# A nanobody against a PqqD family chaperone

The target, a lasso peptide biosynthesis PqqD family chaperone from Desulfobacteraceae (possibly one domain of it): MILDTKVTRSDEVLTSEVDGEVVMMSIDAGTYSGLDAIGSKIWELLEKPITVSEICDIMMSRYDVERDVCEKDVLSFLEDLASDNTIRIVDADR

The starting nanobody: QVQLQESGGGLVQAGGSLRLSCAASGSINPGDPVGWYRQAPGKQREFVAISTDDSTDYAGSVKGRFTISRDNAKNTVYLQMNSLEPEDTAVYYCNVKRPGIIYWGQGTQVTVSA

A model of the two together, with the target as the first chain:
């Protein structure tokens, strides 16, 4: 996954919201995960297709963070979600 | 992704000891905070212990009795529980925090009888 990669939510993600934070559960795998405030904000942006670079731009406009740290953390987060099929990669040429 | 599985729970007499293990299926980065939490029947999940790169911390009720440790080569986190009390009875959960996301295990039951 690179900065120009476009991503969005998968259609079959089971989530709920507790106190403004997203809770995710995989019944088949028996795993539980939760998004913190930062992860929940990124999840909000993923409702429509968006590039990694655009996510970083938005997060840096809201938070005082260095660009390289933001890119590393956003990529790590998105790769975690992609590995569970929680997000999908959208064709970047379209 | 990271899947976590706790083990080592069981029934123990007050004053006894147990060692819980939390095995991860994915890599745990050395800098990722790892922790233990517990939930007694009818109560909310509460903090027990956390290990970061540079430090450990404990809930006041378990300080001096419980010790968190990690073996990064084995992708495993431990909780050594000594001098157990009936109030320690709960389901114990481990977690791993990564940027934006927290992974939880399914829990292991610890029951301390008087």
């Amino acid at each position: 996954m690179i900065l120009d990669t476009k991503v969005t939510r998968s259609d079959e993600v089971l989530t709920s919201e507790v106190d403004g934070e997203v809770v995710m559960m995989s019944i088949d795998a028996g795993t539980y995960s939760g998004l913190d405030a930062i992860g929940s904000k990124i999840w909000e942006l993923l409702e429509k297709p968006i590039t990694v670079s655009e996510i970083c731009d938005i997060m840096m406009s809201r938070y005082d963070v260095e660009r390289d740290v933001c890119e590393k953390d956003v990529l790590s987060f998105l790769e975690d979600l992609a590995s569970d099929n929680t997000i999908r990669i959208v064709d970047a040429d379209r | 992704q990271v899947q976590l599985q706790e083990s080592g729970g069981g029934l123990v007499q007050a004053g006894g000891s147990l060692r819980l293990s939390c095995a991860a299926s994915g890599s745990i980065n050395p800098g990722d905070p790892v922790g233990w939490y517990r939930q007694a029947p009818g109560k909310q999940r509460e903090f027990v212990a956390i290990s970061t790169d540079d430090s450990t911390d404990y809930a006041g009720s378990v300080k001096g009795r419980f010790t968190i440790s990690r073996d990064n080569a084995k992708n495993t986190v431990y909780l050594q529980m000594n001098s157990l009390e009936p109030e320690d009875t709960a389901v114990y959960y481990c977690n791993v925090k990564r940027p934006g996301i927290i992974y939880w295990g399914q829990g292991t039951q610890v029951t301390v009888s008087a």

The site on the target combines a strand, Thr31 to Leu35, the adjoining Asp36, and helical surfaces around Ile38 to Ile42 and Asp73 to Asp84. The binder meets it mainly through CDR3, Arg98 to Tyr103, with framework residues Gln1, Gln3 and Trp104 alongside. Numbering is sequential along each chain and follows no antibody scheme.

All structures and binding effects here are inferred by computation, and none is measured. Each round makes replacements in the template, the best binder so far, and is compared with it.

## CDR3 along the target's strand and helices

Round 1. What happens when CDR3 receives P99G, I101L and Y103H?

Result: Predicted binding is greatly reduced, and no reliable pose emerges. In the template, Pro99 rests against target Asp73, Ile101 against target Ser33, Leu35 and Phe77, and Tyr103 against target Ser33 and Asp80. Glycine may loosen the loop and leucine may fit differently, but the effects cannot be separated.

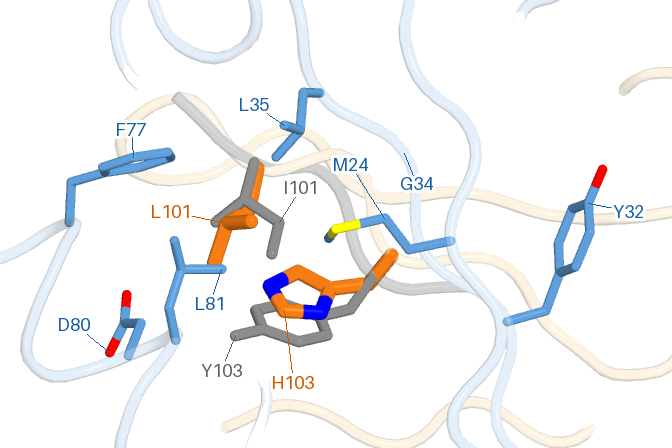
I101L and Y103H near target Leu35, Phe77 and Asp80, with old side chains gray, new ones orange and target residues blue. The close-ups each come from a single predicted structure, whose polar contacts are dashed; the text follows the consensus of the predictions, so the two can differ.

Round 2. What does Y103H do alone?

Result: Predicted binding is essentially unchanged, so the template stays. Tyrosine lies against target Ser33 and Asp80, whereas histidine hydrogen-bonds to both, apparently an even trade. The loss in round 1 therefore probably involves the other replacements.

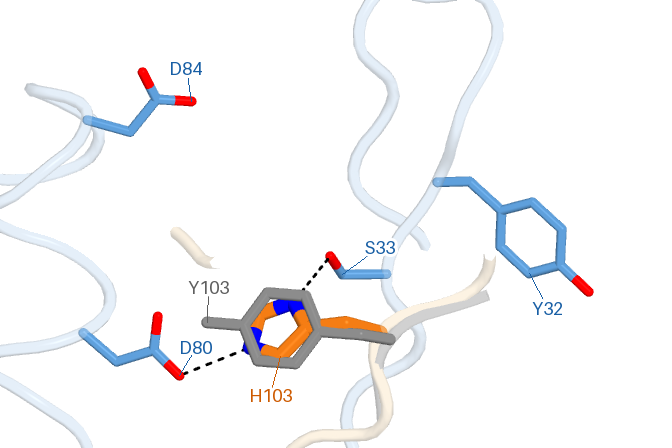
Y103H beside target Ser33, Asp80 and Asp84.

Round 3. How does the pair I101V and Y103G fare?

Result: It sharply reduces predicted binding, leaving the complex uncertain. Valine offers less hydrophobic surface to target Leu35 and Phe77, while glycine removes the ring beside target Ser33 and Asp80. Either loss of bulk could be responsible.

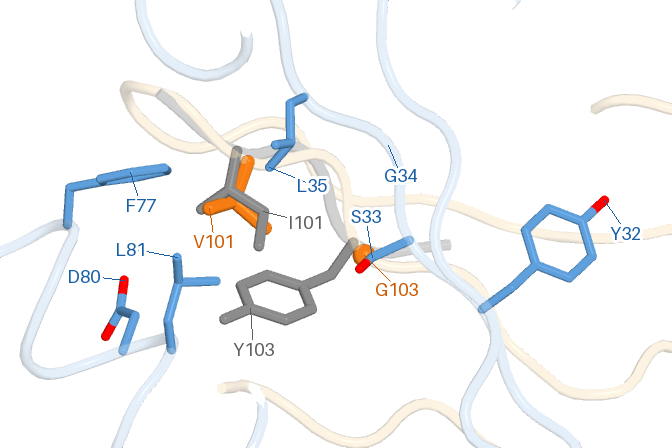
I101V and Y103G with target Ser33, Leu35, Phe77 and Asp80.

Round 4. What follows from P99R in CDR3?

Result: Predicted binding is greatly reduced, with no dependable placement of the binder. Pro99 touches target Asp73, so a positive charge might seem a natural match. The outcome suggests that a compact, nonpolar residue suits this spot better than a long, flexible, charged one.

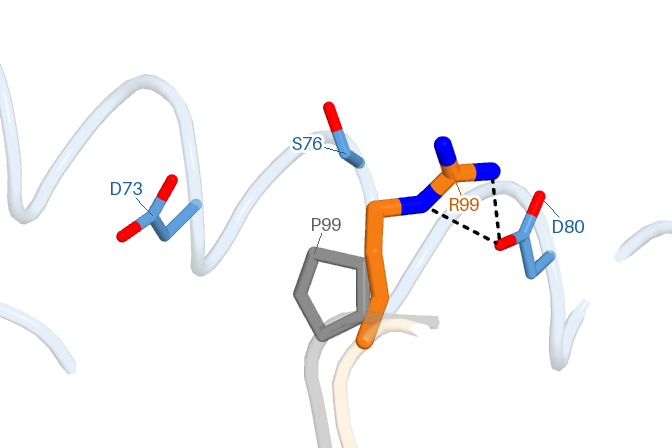
P99R near target Asp73, Ser76 and Asp80.

Round 5. What is the effect of G100S, one position along?

Result: Predicted binding is about the same, and the template is retained. Serine keeps glycine's backbone hydrogen bond with target Asp36, adds another hydrogen bond to that residue and touches target Phe77. Binder Tyr103 also reaches target Asp84, but binder Pro99 loses target Asp73. There is evidently room for a side chain, though this small polar one brings no net gain.

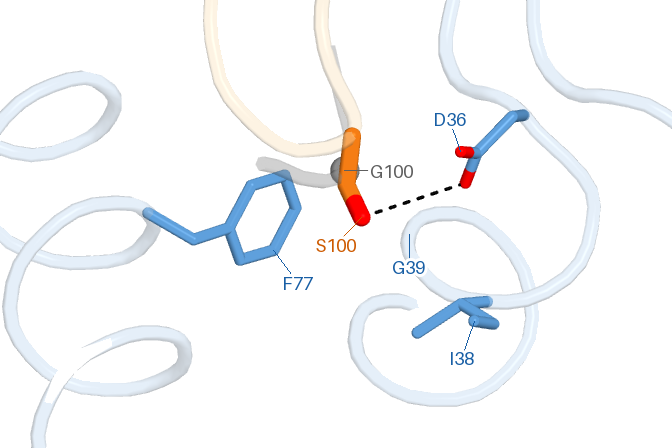
G100S with target Asp36, Ile38, Gly39 and Phe77.

Round 6. What comes of combining R98N, G100P and I101L?

Result: A large reduction in predicted binding, without a trustworthy pose. Neutral asparagine cannot reproduce the salt bridge from Arg98 to target Asp80. Proline lacks a backbone amide hydrogen and may disturb the pairing with target Asp36, while leucine reshapes the side chain facing target Leu35 and Phe77. No single cause is isolated.

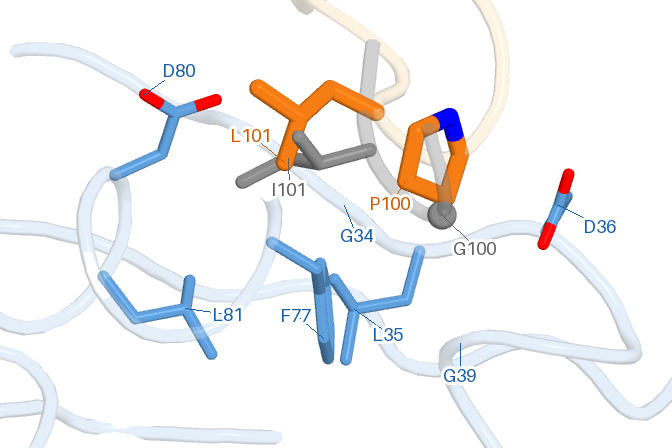
I101L and G100P near target Leu35, Asp36 and Phe77.

Round 7. How does the binder respond to T52S in CDR2 with I101R in CDR3?

Result: Predicted binding is severely reduced, and the arrangement of the chains is unresolved. Thr52 has no lasting contact with the target, making I101R the likelier cause. It would put a charge against hydrophobic target Leu35 and Phe77, where isoleucine sits.

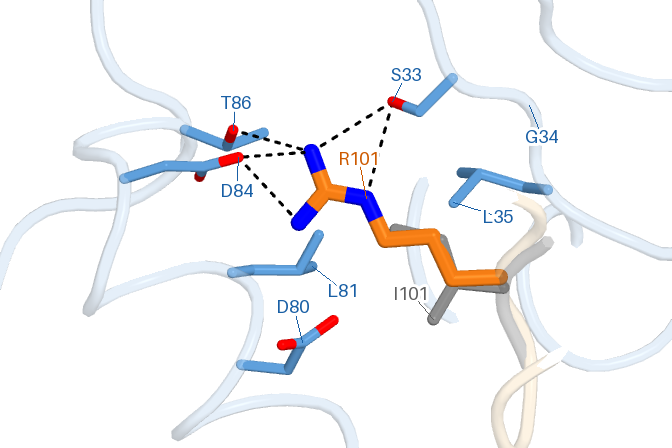
I101R among target Ser33, Leu35, Asp80 and Leu81.

Round 8. What do R98N, G100T and Y103I do together?

Result: They greatly reduce predicted binding and yield no convincing complex. The salt bridge to target Asp80 is again unavailable, a branched residue replaces the glycine paired with target Asp36, and position 103 loses its ring beside target Ser33. R98N is shared with round 6, which casts suspicion on it without isolating it.

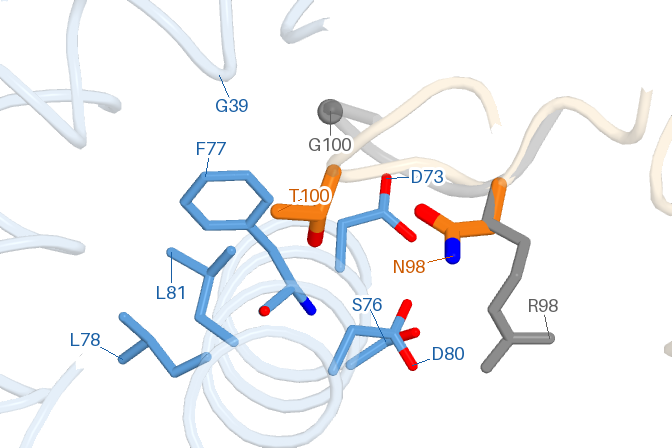
G100T and R98N laid onto the template's pose, near target Gly39, Phe77 and Asp80.

Round 9. What happens with I101P alone?

Result: Predicted binding is heavily reduced, and the binder finds no settled position. Proline probably cannot match isoleucine's reach toward target Ser33, Leu35 and Phe77. It may also distort the backbone between binder Gly100 and Ile102, which hydrogen-bond to target Asp36 and Gly34, respectively.

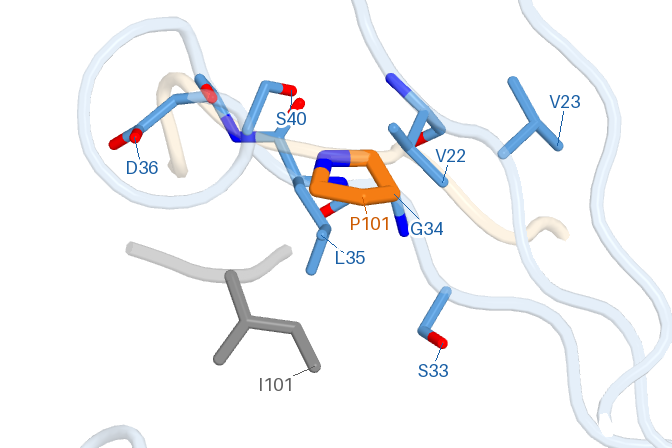
I101P laid onto the template's pose, beside target Ser33, Gly34 and Leu35.

Round 10. How do P99I and G100F fare as a pair?

Result: Predicted binding is improved, and this variant becomes the template. Ile99 touches target Asp73 as proline does. Phe100 preserves the backbone bond with target Asp36, and its ring settles against target Asp36, Ile38, Gly39, Ile42, Asp73 and Phe77. Binder Tyr103 gains a hydrogen bond to target Asp84. Covering this partly hydrophobic patch between helices is a plausible explanation, though this round cannot divide the credit.

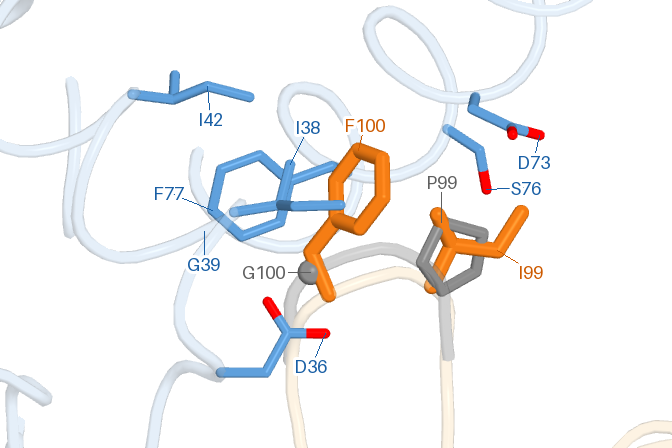
G100F and P99I with target Ile38, Gly39, Ile42, Asp73 and Phe77.

Round 11. What follows from R98E, I101Y and Y103D?

Result: Predicted binding is greatly reduced, with no credible pose. Glutamate at 98 would face target Asp80, and aspartate at 103 would lie near target Asp84, exchanging a salt bridge and a hydrogen bond for likely repulsion. Tyrosine may also be too bulky beside target Leu35 and Phe77. Any of these could contribute.

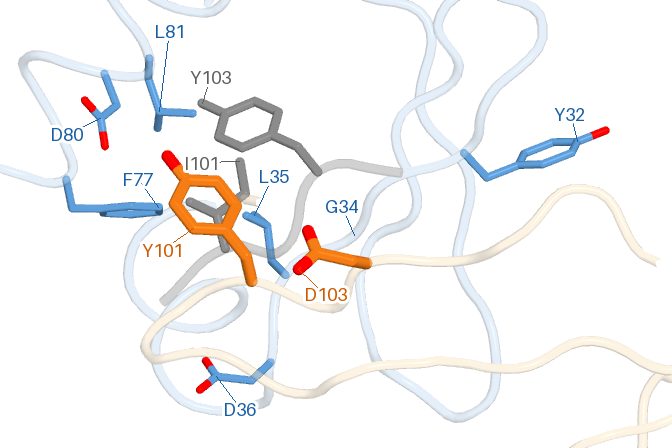
I101Y and Y103D near target Leu35, Phe77 and Asp80.

## The strand pairing and the outer loops

Round 12. What does I102T do in CDR3?

Result: It improves predicted binding and is carried forward. Both residues make the same backbone hydrogen bond with target Gly34. Elsewhere, binder Ile99 picks up target Ser76 and binder Gln1 loses target Ser83. These shifts do not clearly explain the gain. Threonine may help by keeping a strand-friendly branched shape while exposing less hydrophobic surface.

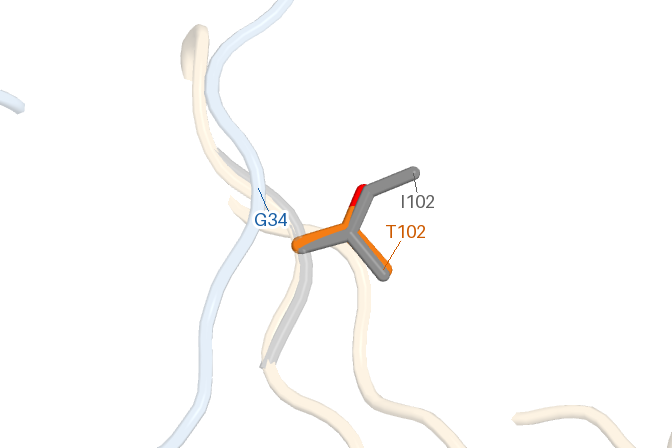
I102T beside target Gly34.

Round 13. What is the effect of G31D in CDR1?

Result: Predicted binding is effectively unchanged, so the replacement is set aside. Neither residue makes steady contact with the target. Binder Ile99 loses its contact with target Ser76, at no evident cost.

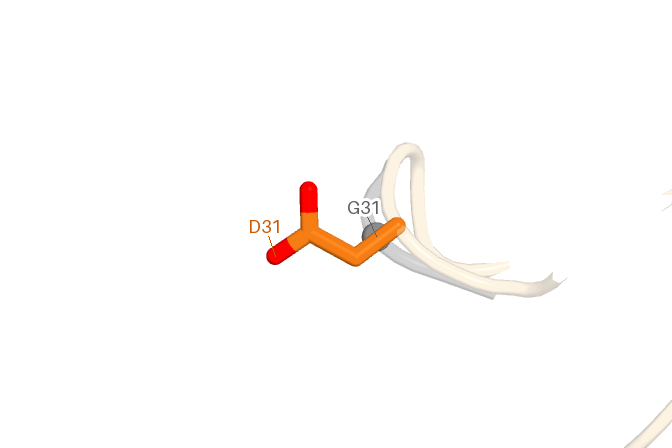
G31D, with no target residue close enough to draw.

Round 14. How do S55T in CDR2 and K97R in CDR3 fare?

Result: The pair leaves predicted binding much as it is, and the template stands. Both replacements are conservative, and neither position consistently touches the target before or after.

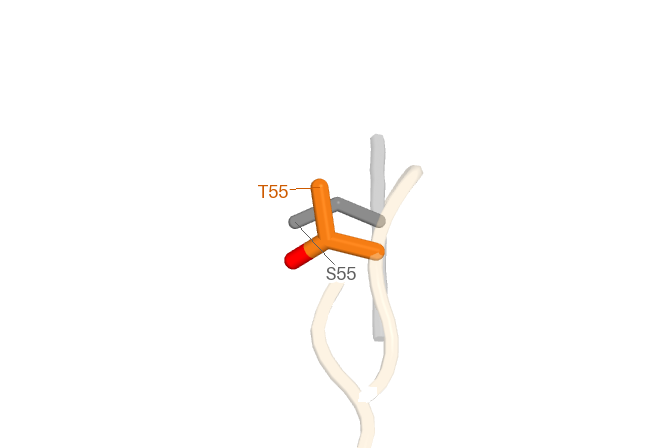
S55T, with no target residue near enough to show.

Round 15. What happens when CDR1 receives I28V, G31D and D32N?

Result: Predicted binding is improved, and all three enter the template. None steadily contacts the target in either form, although binder Gln1 regains target Ser83 and binder Tyr103 now rests against target Asp84. G31D alone makes no difference in round 13, so the gain probably involves I28V, D32N or the combination. An indirect effect on loop shape is possible, but the contacts do not establish one.

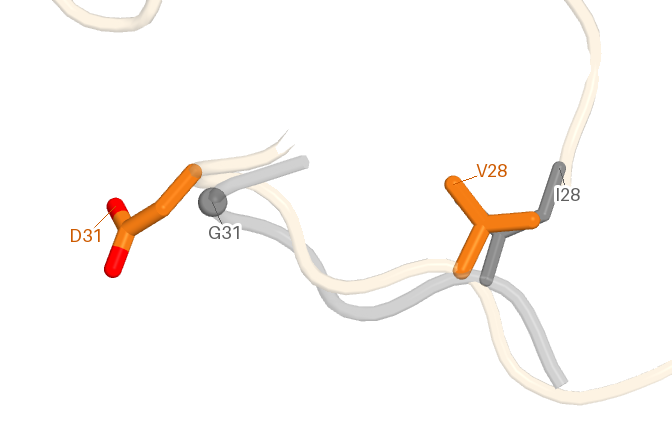
I28V and G31D, with no target residue in drawing range.

## The helix-facing side of CDR3, and CDR2

Round 16. What does R98Y do alone?

Result: Predicted binding is greatly reduced, and the pose becomes unreliable. Tyrosine is large and can hydrogen-bond, but it lacks the charge for arginine's salt bridge with target Asp80. This single replacement supports the inference that the bridge is an anchor, consistent with rounds 6, 8 and 11.

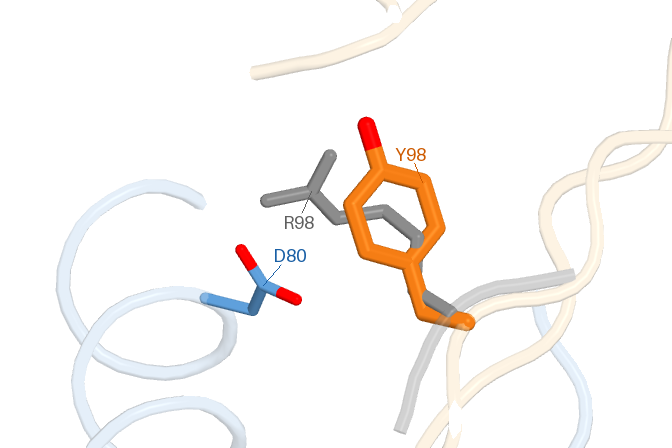
R98Y laid onto the template's pose, beside target Asp80.

Round 17. What comes of I99W, I101L and T102N in CDR3?

Result: A steep reduction in predicted binding, with no well-defined complex. Tryptophan may crowd target Asp73, leucine alters the fit against target Leu35 and Phe77, and asparagine may be less suited to the strand pairing with target Gly34. Every variant containing I101L fares badly, but it always comes with other replacements.

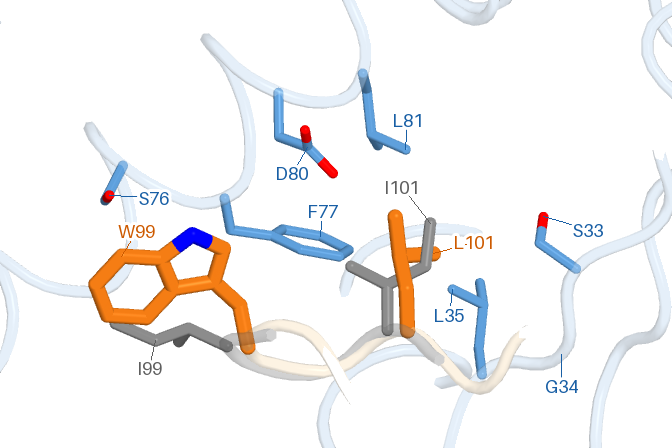
I101L and I99W near target Leu35, Ser76 and Phe77.

Round 18. How does S55T fare alone in CDR2?

Result: Predicted binding is again about unchanged, and Ser55 stays. Neither serine nor threonine holds a contact with the target, so the extra methyl group seems to have little to act on.

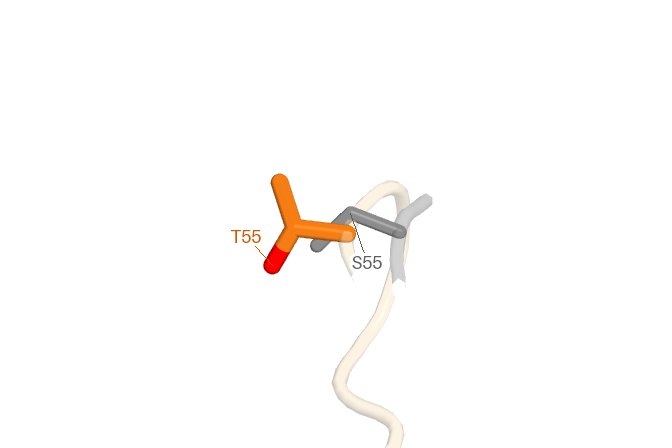
S55T, with no target residue close enough to appear.

Round 19. What is the effect of F100G, which restores the starting residue?

Result: Predicted binding is reduced, so Phe100 is kept. Glycine retains the backbone bond with target Asp36 but loses the ring's packing against target Asp36, Ile38, Gly39, Ile42, Asp73 and Phe77. This isolates a contribution from phenylalanine and suggests that it accounts for at least part of the gain in round 10.

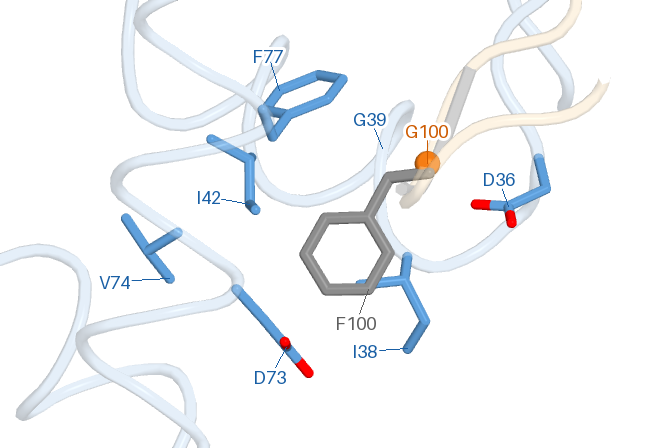
F100G with target Asp36, Ile38, Gly39, Ile42 and Phe77.

## What this target wants from a binder

The best design is the template from round 15, carrying I28V, G31D, D32N, P99I, G100F and I102T. Its predicted binding is greatly improved over the start, and its interface is modelled with confidence.

Its sequence: QVQLQESGGGLVQAGGSLRLSCAASGSVNPDNPVGWYRQAPGKQREFVAISTDDSTDYAGSVKGRFTISRDNAKNTVYLQMNSLEPEDTAVYYCNVKRIFITYWGQGTQVTVSA

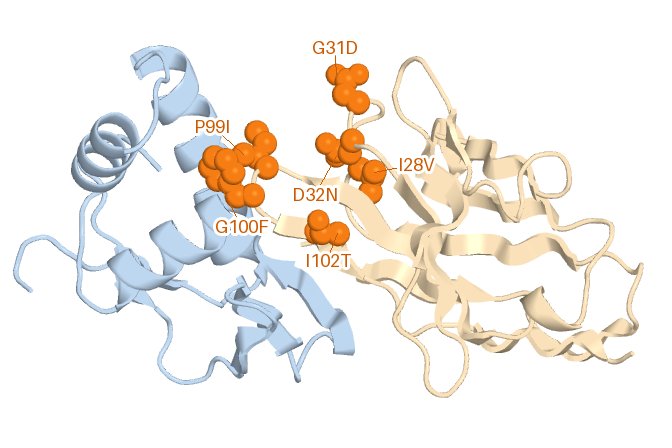
The final complex, with the target pale blue, the binder pale orange and side chains that differ from the start as orange spheres.

The predictions favor a binder whose backbone pairs with the target's strand and the adjoining residue: binder positions 100, 102 and 104 with target Asp36, Gly34 and Tyr32. Between the helices, they favor phenylalanine at binder position 100 over glycine, covering target Ile38, Gly39, Ile42 and Phe77. Isoleucine at 101 sits against target Leu35 and Phe77, and every variant that replaces it fares much worse, though only proline is tested alone. Arginine at 98 supplies the positive charge for target Asp80.

At binder position 99, a modest nonpolar residue such as isoleucine or proline appears suitable. Threonine is preferred to isoleucine at 102, and 103 accommodates a ring that can hydrogen-bond, whether tyrosine or, in the starting design, histidine. The CDR1 replacements help as a group for unclear reasons, while conservative changes at 55 and 97 matter little.

The predictions argue against giving up Arg98, placing arginine at 99 or proline at 101, and stripping the ring from 100. Less certainly, they also disfavor a charge at 101 and acidic side chains facing target Asp80 and Asp84.